Target, a DUF190 domain-containing protein from Chitinibacteraceae: MQLIRFYLTQTQCHHGILLYEWLLKQARAQGASGATAFHALAGFGRHHWHEATFFELAGEVPVAVEVIAPENVVVQLIAAISAEQLSLPYLQVPVALHVTGKSEQSGQ
Starting binder, a 79-residue minibinder: SVAEKISAAWNKALDAIKASDAPDAETTVKFTSVNDNGKDVLGTLIMRRDGDDAVVRWKFTYPDDGGAVNIVDARVPLN

This is the structural model for those sequences.
Amino acid sequence: MQLIRFYLTQTQCHHGILLYEWLLKQARAQGASGATAFHALAGFGRHHWHEATFFELAGEVPVAVEVIAPENVVVQLIAAISAEQLSLPYLQVPVALHVTGKSEQSGQ
Amino acid sequence: SVAEKISAAWNKALDAIKASDAPDAETTVKFTSVNDNGKDVLGTLIMRRDGDDAVVRWKFTYPDDGGAVNIVDARVPLN
């Protein structure tokens, strides 16, 4: 199981929809276990400092999209993003996904 | 969609690798599609067994864009 975190901005678009919305749809289409978009208060990359607490004249409010999925699903998701010719910075971390108070074989 | 073709190609390649007894079994799966940006895309998946892992390369080419190429390399467990 892997956690993937994509870094983007609130106003980036792809094919007429917001890029973070597109990412959530793609993660679901590829069979991810879950995905969440986060509004960041502030952040920076190599070229820009982004702050959610100020009005950004360029609309550069930071957003992170996290996806939890098996390694094969992650590779297919990265492939789908690459097939769109999108270039998104991301990190990938091995994780264990658990649910509190639930048996592994409940109902089985 | 390109996402559906990617998943189909992955499953086809994985099935071919798992059906082979060769320790270095390799397969190539190709497809054509149109991406969400409206561009024609030629996708190529190369998958090779390496121990308990699959070593994979995705290659995407775009005939309508001067033959532009995108590559994704990865290693994943076969299980």

Every structure and every binding effect described here is computed, not measured in a laboratory. Residues are numbered along each chain as shown.

The site on the target combines two helical stretches with nearby loops. One helix offers Trp22, Gln26, Ala29 and Gln30. The other runs from Glu71 to Glu84 and presents a largely nonpolar surface, including Val75, Ile78, Ala79 and Ala80, with polar Asn72, Gln76 and Ser82 among them. His14, His15 and Gln85 lie in loops, and Glu71 and Glu84 add negative charge.

In the starting model, the binder meets this surface with its first helix and one face of its sheet. Ile6 and Trp10 on the helix, and Trp58, Phe60, Val72 and Ala74 on the strands, cover the nonpolar patch. Around them, Ser7, Asn35, Asp36, Lys39, Tyr62 and Asn70 form hydrogen bonds. This is the first working design.

## D36K/A74Y

The first variant changes Asp36, in a binder loop, to lysine and Ala74, on strand 4, to tyrosine. Together the substitutions are predicted to be deleterious, so the working design stays as it was. Asp36 hydrogen-bonds to target Trp22 and sits close to the like charge of Glu84. Lys36 removes that clash of charges and keeps the backbone hydrogen bonds to His15 and Glu84, but loses the one to Trp22. Tyr74 still packs against Val75 and gains contact and a hydrogen bond with Gln92. Nearby, binder Asn37 loses its backbone bond to Glu84. The lost polar contacts may outweigh the gains, though the pair cannot be separated.

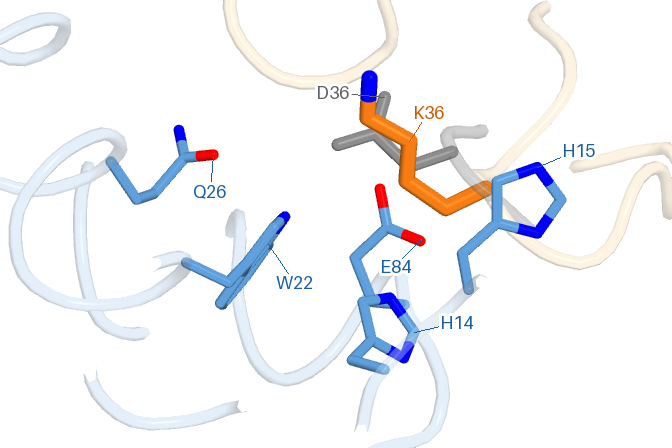
D36K in close-up, with the old side chain in gray, the new one in orange, and target residues His14, His15, Trp22, Gln26 and Glu84 in blue. Each close-up shows one of several predicted models, with close polar atoms joined by dashes; only those that persist from model to model count as bonds in the text.

## W58F/P77S

Here Trp58, on strand 3, becomes phenylalanine and Pro77, at the end of strand 4, becomes serine. The variant is predicted to be strongly deleterious and is not carried forward. In the working design Trp58 packs against target Ala79, and Pro77 against Glu71. The model of the variant is too uncertain to show what replaces those contacts. One plausible reason is size: phenylalanine is smaller than tryptophan and covers less nonpolar surface. The share owed to P77S is unknown.

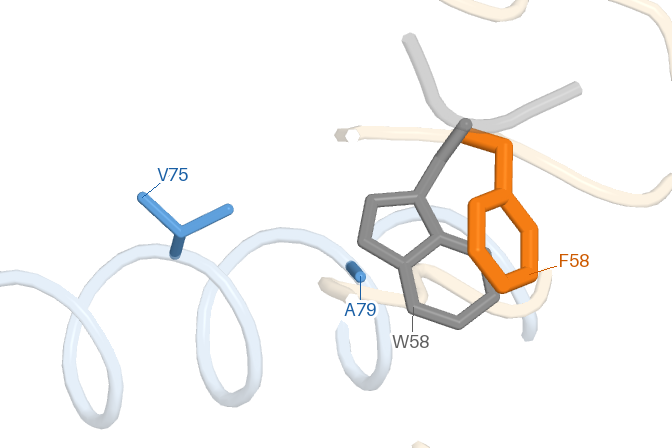
W58F, with the variant laid onto the earlier design's pose, beside target residues Val75 and Ala79.

## I6V/S7D

Two neighbors on helix 1 change next, Ile6 to valine and Ser7 to aspartate. The prediction for this variant is deleterious, and the working design is kept. Ile6 rests on Gln76, Ala79 and Ala80 of the target, while Ser7 hydrogen-bonds to Gln30 and Gln76. No reliable placement emerges for the new side chains, so their contacts cannot be compared. Valine is smaller than isoleucine and may fill the nonpolar patch less well, but aspartate's new charge could matter too.

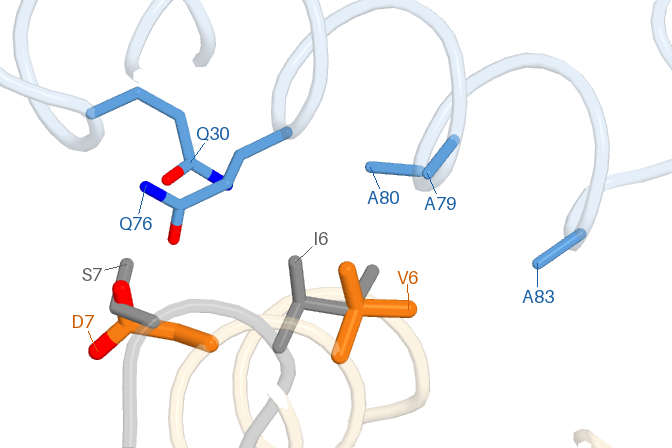
I6V and S7D on helix 1, near target residues Gln30, Gln76, Ala79, Ala80 and Ala83.

## N37Q/A68K

This variant replaces Asn37 with glutamine and Ala68 with lysine, both in loops. It is predicted to be beneficial, and both substitutions enter the working design. Asn37 touches target His14 and hydrogen-bonds to Glu84 through its own backbone. Gln37 keeps the His14 contact, but now its side chain bonds to the backbone of Glu84. Position 68 makes only marginal contact with Gln85 before and after, and binder Val76 loses its contact with Val75. The longer amide side chain of glutamine may help at position 37, although A68K is not tested separately.

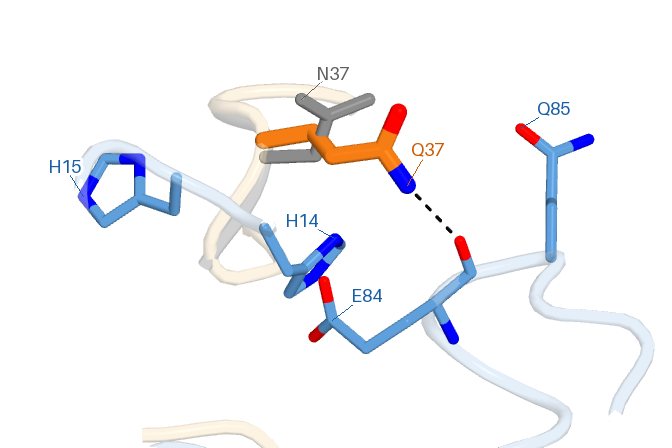
N37Q in its loop, with target residues His14, His15, Glu84 and Gln85.

## A3L/K39F

Against the updated working design, Ala3 on helix 1 becomes leucine and Lys39 on strand 2 becomes phenylalanine. The pair is predicted to be deleterious, and neither substitution is kept. Ala3 makes a backbone hydrogen bond to target Gln30; Leu3 instead packs against Ala29 and Gln30. Lys39 hydrogen-bonds to Gln85, whereas Phe39 makes only slight contact with it. Binder Val76 regains its contact with Val75. Phenylalanine's side chain cannot form a conventional hydrogen bond, which may explain part of the loss.

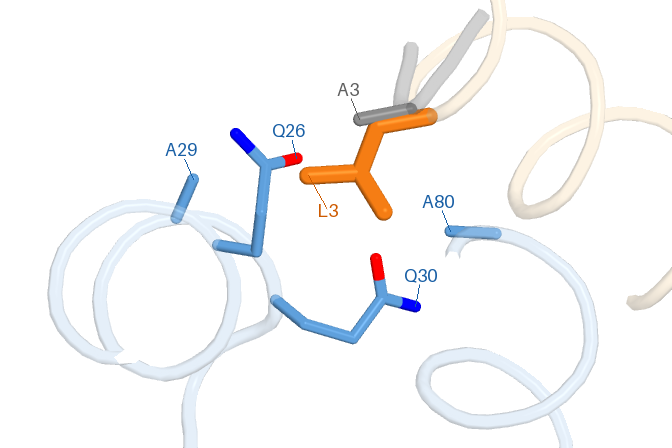
A3L on helix 1, beside target residues Gln26, Ala29, Gln30 and Ala80.

## S7P/L14V

Both changes fall on helix 1: Ser7 to proline and Leu14 to valine. This variant is predicted to be beneficial, so the working design now carries Pro7 and Val14 as well as Gln37 and Lys68. Ser7 hydrogen-bonds to target Gln30 and Gln76. Pro7 gives up both bonds and packs against Gln30 instead. Residue 14 has no steady contact with the target in either form. The contacts alone do not explain the improvement, and the two substitutions cannot be credited separately.

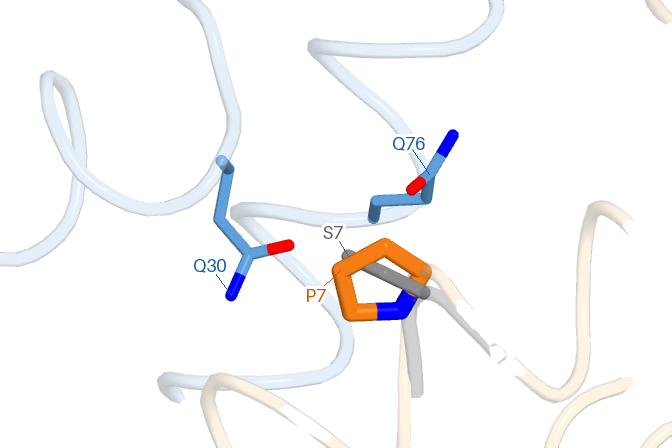
S7P on helix 1, with target residues Gln30 and Gln76.

## I6L/P77L

Ile6 on helix 1 and Pro77 on strand 4 both become leucine. The result is predicted to be strongly deleterious, leaving the working design unchanged. Leu6 touches the same target residues as Ile6 did: Gln76, Ala79 and Ala80. At position 77, packing against Glu71 gives way to a backbone hydrogen bond to that same residue. These modest changes in contact do not account for so large a predicted loss.

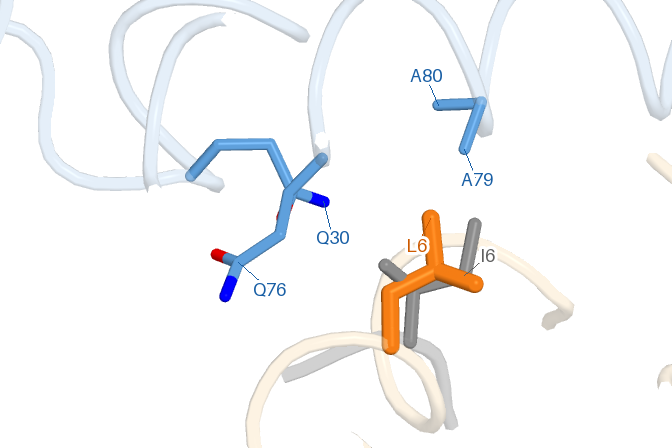
I6L on helix 1, facing target residues Gln30, Gln76, Ala79 and Ala80.

## I46T/Y62F

In this variant Ile46, on strand 2, becomes threonine and Tyr62, in a loop, becomes phenylalanine. It is predicted to be neutral, and the working design is retained. Position 46 has no steady target contact in either form. Tyr62 hydrogen-bonds through its side chain to the backbone of Ser82 and Ala83 and packs against Gln85. Phe62 loses the bonds but packs against both Ala83 and Gln85, while binder Asp65 gains a hydrogen bond to Gln85. The aromatic ring that both residues share may preserve enough packing to offset the lost bonds.

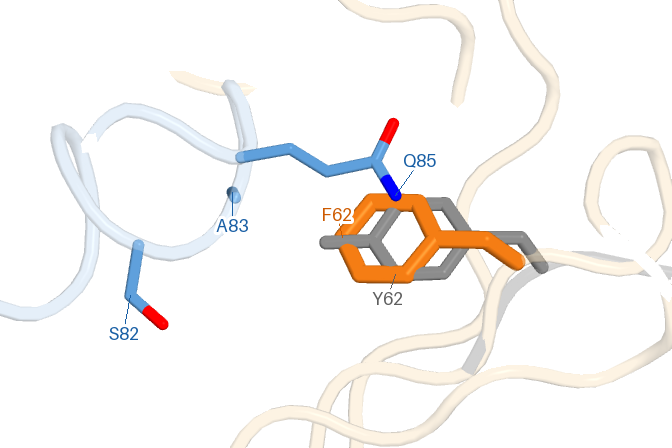
Y62F near target residues Ser82, Ala83 and Gln85, from the variant that also carries I46T.

## K39Q/N70Q

Lys39, on strand 2, and Asn70, on strand 4, both become glutamine. Predicted to be neutral overall, the substitutions are not adopted. Gln39 keeps the hydrogen bond that Lys39 makes to target Gln85. Asn70 bonds to the backbone of Ser82; Gln70 instead packs against Ser82 and Gln85. Binder Gln37 also gains a backbone bond to Glu84. Glutamine is polar, like lysine, and this may be why position 39 keeps its bond without a positive charge.

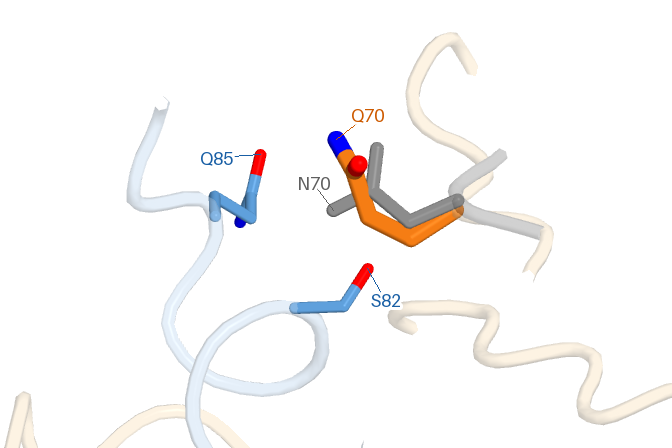
N70Q on strand 4, with target residues Ser82 and Gln85.

## S33K/W58F

Ser33, on strand 1, is changed to lysine, and Trp58, on strand 3, is again changed to phenylalanine. The variant is predicted to be strongly deleterious, and the working design stands. Ser33 has no steady target contact, whereas Lys33 packs against Ala80 and forms a salt bridge with Glu84. Trp58 packs against Ala79; Phe58 touches both Val75 and Ala79. The contact list therefore grows while the prediction falls. Phenylalanine's smaller size may again be the cost, but S33K cannot be excluded.

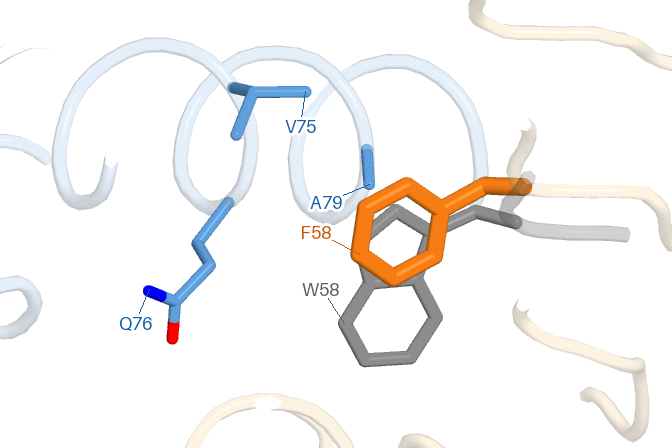
W58F on strand 3, with target residues Val75, Gln76 and Ala79.

## A54L/Y62F

Y62F returns, now paired with leucine in place of Ala54 on strand 3. The variant is predicted to be neutral and is not carried forward. Residue 54 makes no steady target contact in either form. At position 62 the side-chain bonds to the backbone of Ser82 and Ala83 disappear, packing extends over Ala83 and Gln85, and binder Asp65 again bonds to Gln85. As before, the retained aromatic ring may compensate for the lost hydrogen bonds.

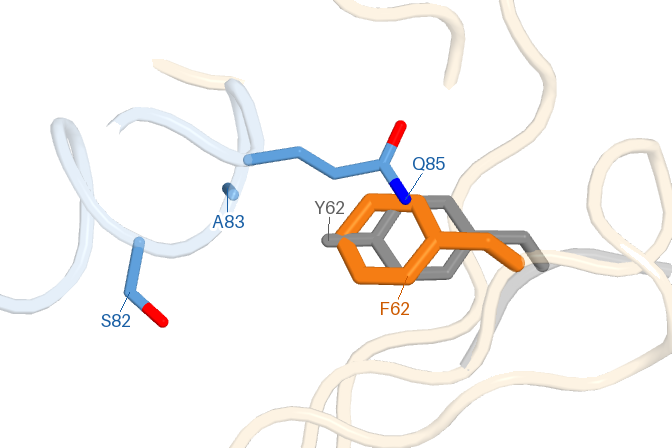
Y62F near target residues Ser82, Ala83 and Gln85, from the variant that also carries A54L.

## N35Y/A74F

Larger aromatic residues replace Asn35 on strand 1, as tyrosine, and Ala74 on strand 4, as phenylalanine. The combination is predicted to be strongly deleterious, and both are set aside. Asn35 hydrogen-bonds through its side chain to the backbone of target Ala83 and packs against Glu84. Ala74 rests on Val75. The variant's binding pose is not modelled reliably, so new contacts cannot be assigned. The added bulk may not fit at one or both positions.

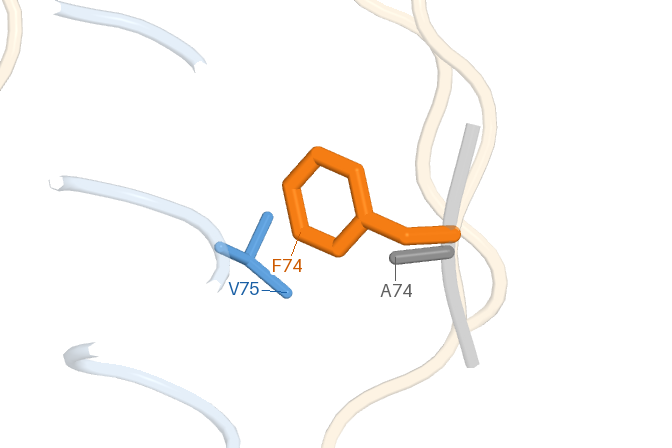
A74F, with the variant laid onto the earlier design's pose, beside target residue Val75.

## D36L/Y62M

Two loop residues change here, Asp36 to leucine and Tyr62 to methionine. This variant is predicted to be strongly deleterious and leaves the working design as it was. Asp36 hydrogen-bonds to target Trp22, bonds to Glu84 through its backbone, and packs against Glu84 despite their like charges. Tyr62 bonds to the backbone of Ser82 and Ala83 and packs against Gln85. The new arrangement is too uncertain to interpret. Leucine and methionine are less polar than the residues they replace, which may cost hydrogen bonds at both positions.

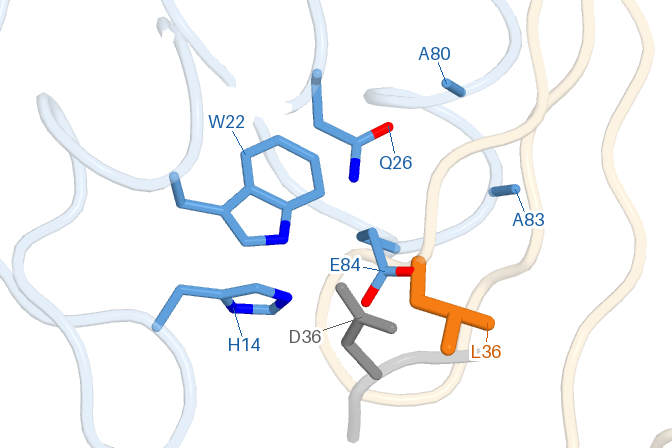
D36L, with the variant laid onto the earlier design's pose, near target residues His14, Trp22, Gln26, Ala80, Ala83 and Glu84.

## I6V/P7T

On helix 1, Ile6 becomes valine and Pro7 becomes threonine. The variant is predicted to be deleterious, so isoleucine and proline stay. Val6 keeps contact with target Gln76 but loses Ala79 and Ala80. Thr7 replaces proline's packing on Gln30 with hydrogen bonds to Gln30 and Gln76, and binder Val76 gains contact with Val75. Valine's smaller side chain may leave the alanine patch less well covered, and the added hydrogen bonds do not make up the difference in the prediction.

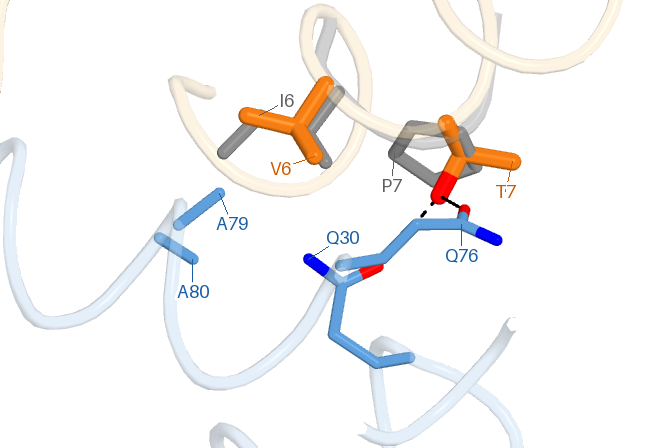
I6V and P7T on helix 1, with target residues Gln30, Gln76, Ala79 and Ala80.

## Q37N/V72L

Gln37 in its loop reverts to asparagine, while Val72 on strand 4 becomes leucine. Together they are predicted to be strongly deleterious, and the working design keeps Gln37 and Val72. Gln37 touches His14 and bonds through its side chain to the backbone of Glu84; Asn37 has no steady target contact. Leu72 shifts packing from Ile78 to Ala79, and binder Lys39 loses its bond to Gln85. Asparagine's shorter side chain may contribute, but V72L could be equally important.

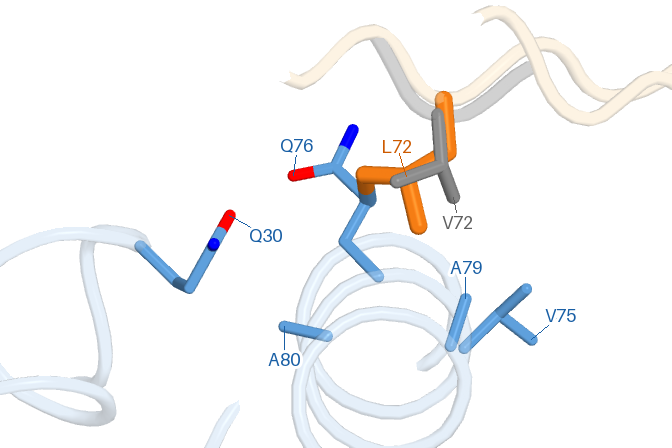
V72L, with the old binder laid onto the new pose, near target residues Gln30, Val75, Gln76, Ala79 and Ala80.

## I6L/P7H

Helix 1 changes once more, with Ile6 to leucine and Pro7 to histidine. The pair is predicted to be neutral and is not adopted. Leu6 still packs against target Ala79 and Ala80 and makes a backbone bond to Gln76. His7 packs against Gln30, bonds to it, and bonds through its side chain to the backbone of Ala29. Binder Gln37 and Trp58 gain bonds to Glu84 and Gln76, while Ala3 loses its backbone bond to Gln30. Leucine is about as large and nonpolar as isoleucine, so it may be tolerated at position 6. That would shift suspicion for the earlier I6L/P77L loss toward P77L, without proving it.

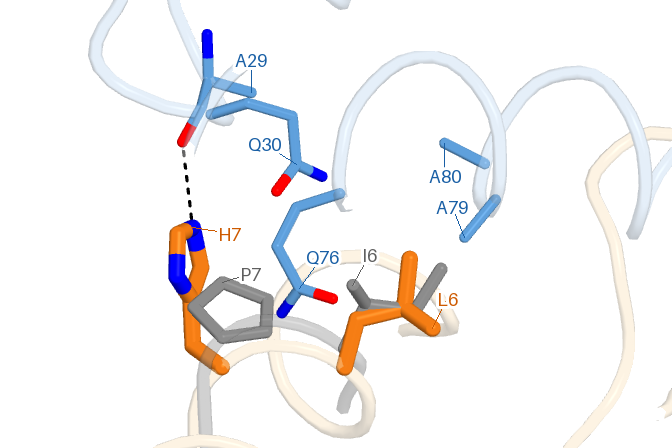
I6L and P7H on helix 1, with target residues Ala29, Gln30, Gln76, Ala79 and Ala80.

## Q37V/W58I

The last variant changes Gln37, in its loop, to valine and Trp58, on strand 3, to isoleucine. It is predicted to be strongly deleterious, and the working design remains in place. Gln37 contacts His14 and the backbone of Glu84, and Trp58 packs against Ala79. No dependable pose shows what the new residues do. Valine cannot make glutamine's side-chain hydrogen bond, and isoleucine lacks tryptophan's broad aromatic surface, so either change may contribute.

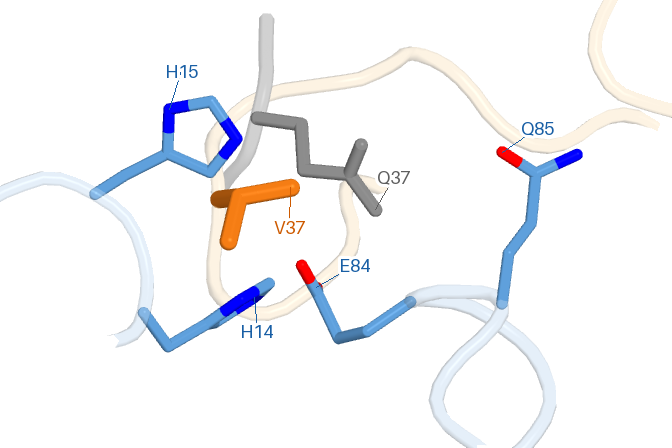
Q37V, with the variant laid onto the earlier design's pose, near target residues His14, His15, Glu84 and Gln85.

## The final design

The best design overall is the working design formed by N37Q/A68K and then S7P/L14V. It is predicted to be far better than the starting binder, and its modelled interface is confident.

Final binder: SVAEKIPAAWNKAVDAIKASDAPDAETTVKFTSVNDQGKDVLGTLIMRRDGDDAVVRWKFTYPDDGGKVNIVDARVPLN

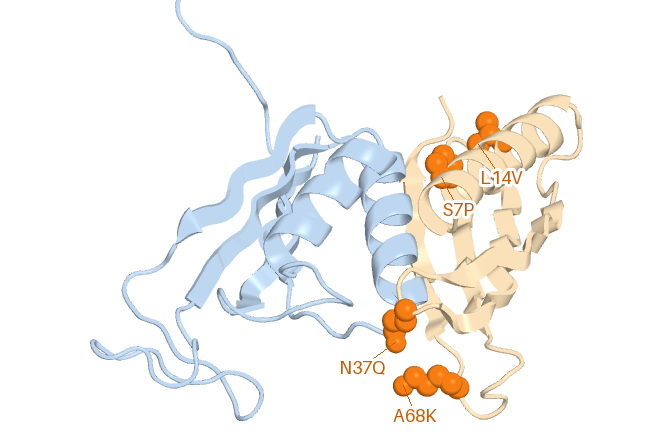
The whole final complex, with the target in pale blue, the binder in pale orange, and the side chains that differ from the start as orange spheres.

## What this target wants from a binder

The predictions favor a broad nonpolar center surrounded by well-placed polar contacts. Trp58 is the clearest anchor: every variant that replaces it, with phenylalanine or isoleucine, is predicted to be strongly deleterious, though each carries a second substitution. A large aromatic side chain is the safest choice there, over Ala79. At position 6, isoleucine suits Gln76, Ala79 and Ala80. Leucine may be tolerated, while valine appears only in deleterious variants. Trp10 and Phe60 also cover this patch in the final model, but neither is tested.

At the rim, position 37 favors glutamine, which reaches His14 and the backbone of Glu84; asparagine and valine both appear in poorer variants. Position 39 favors a polar side chain that can bond to Gln85, with lysine and glutamine both acceptable. At position 36, aspartate is favored over lysine and leucine despite its closeness to Glu84, perhaps because it bonds to Trp22. Position 62 tolerates phenylalanine in place of tyrosine, so the ring may matter more than the hydrogen bonds; methionine is less promising, though it was tried only alongside D36L.

Proline at position 7 belongs to a beneficial pair, but its own contribution is unresolved. Small Ala74 is preferable to tyrosine or phenylalanine in the combinations tried, and Pro77 is best left alone, since serine and leucine both occur in strongly deleterious variants.

The things to avoid are shrinking the nonpolar anchors, adding bulk at position 74, and removing polar groups that reach Trp22, Glu84 or Gln85. A longer list of contacts is not enough by itself: S33K/W58F gains a salt bridge and is still predicted to be much worse.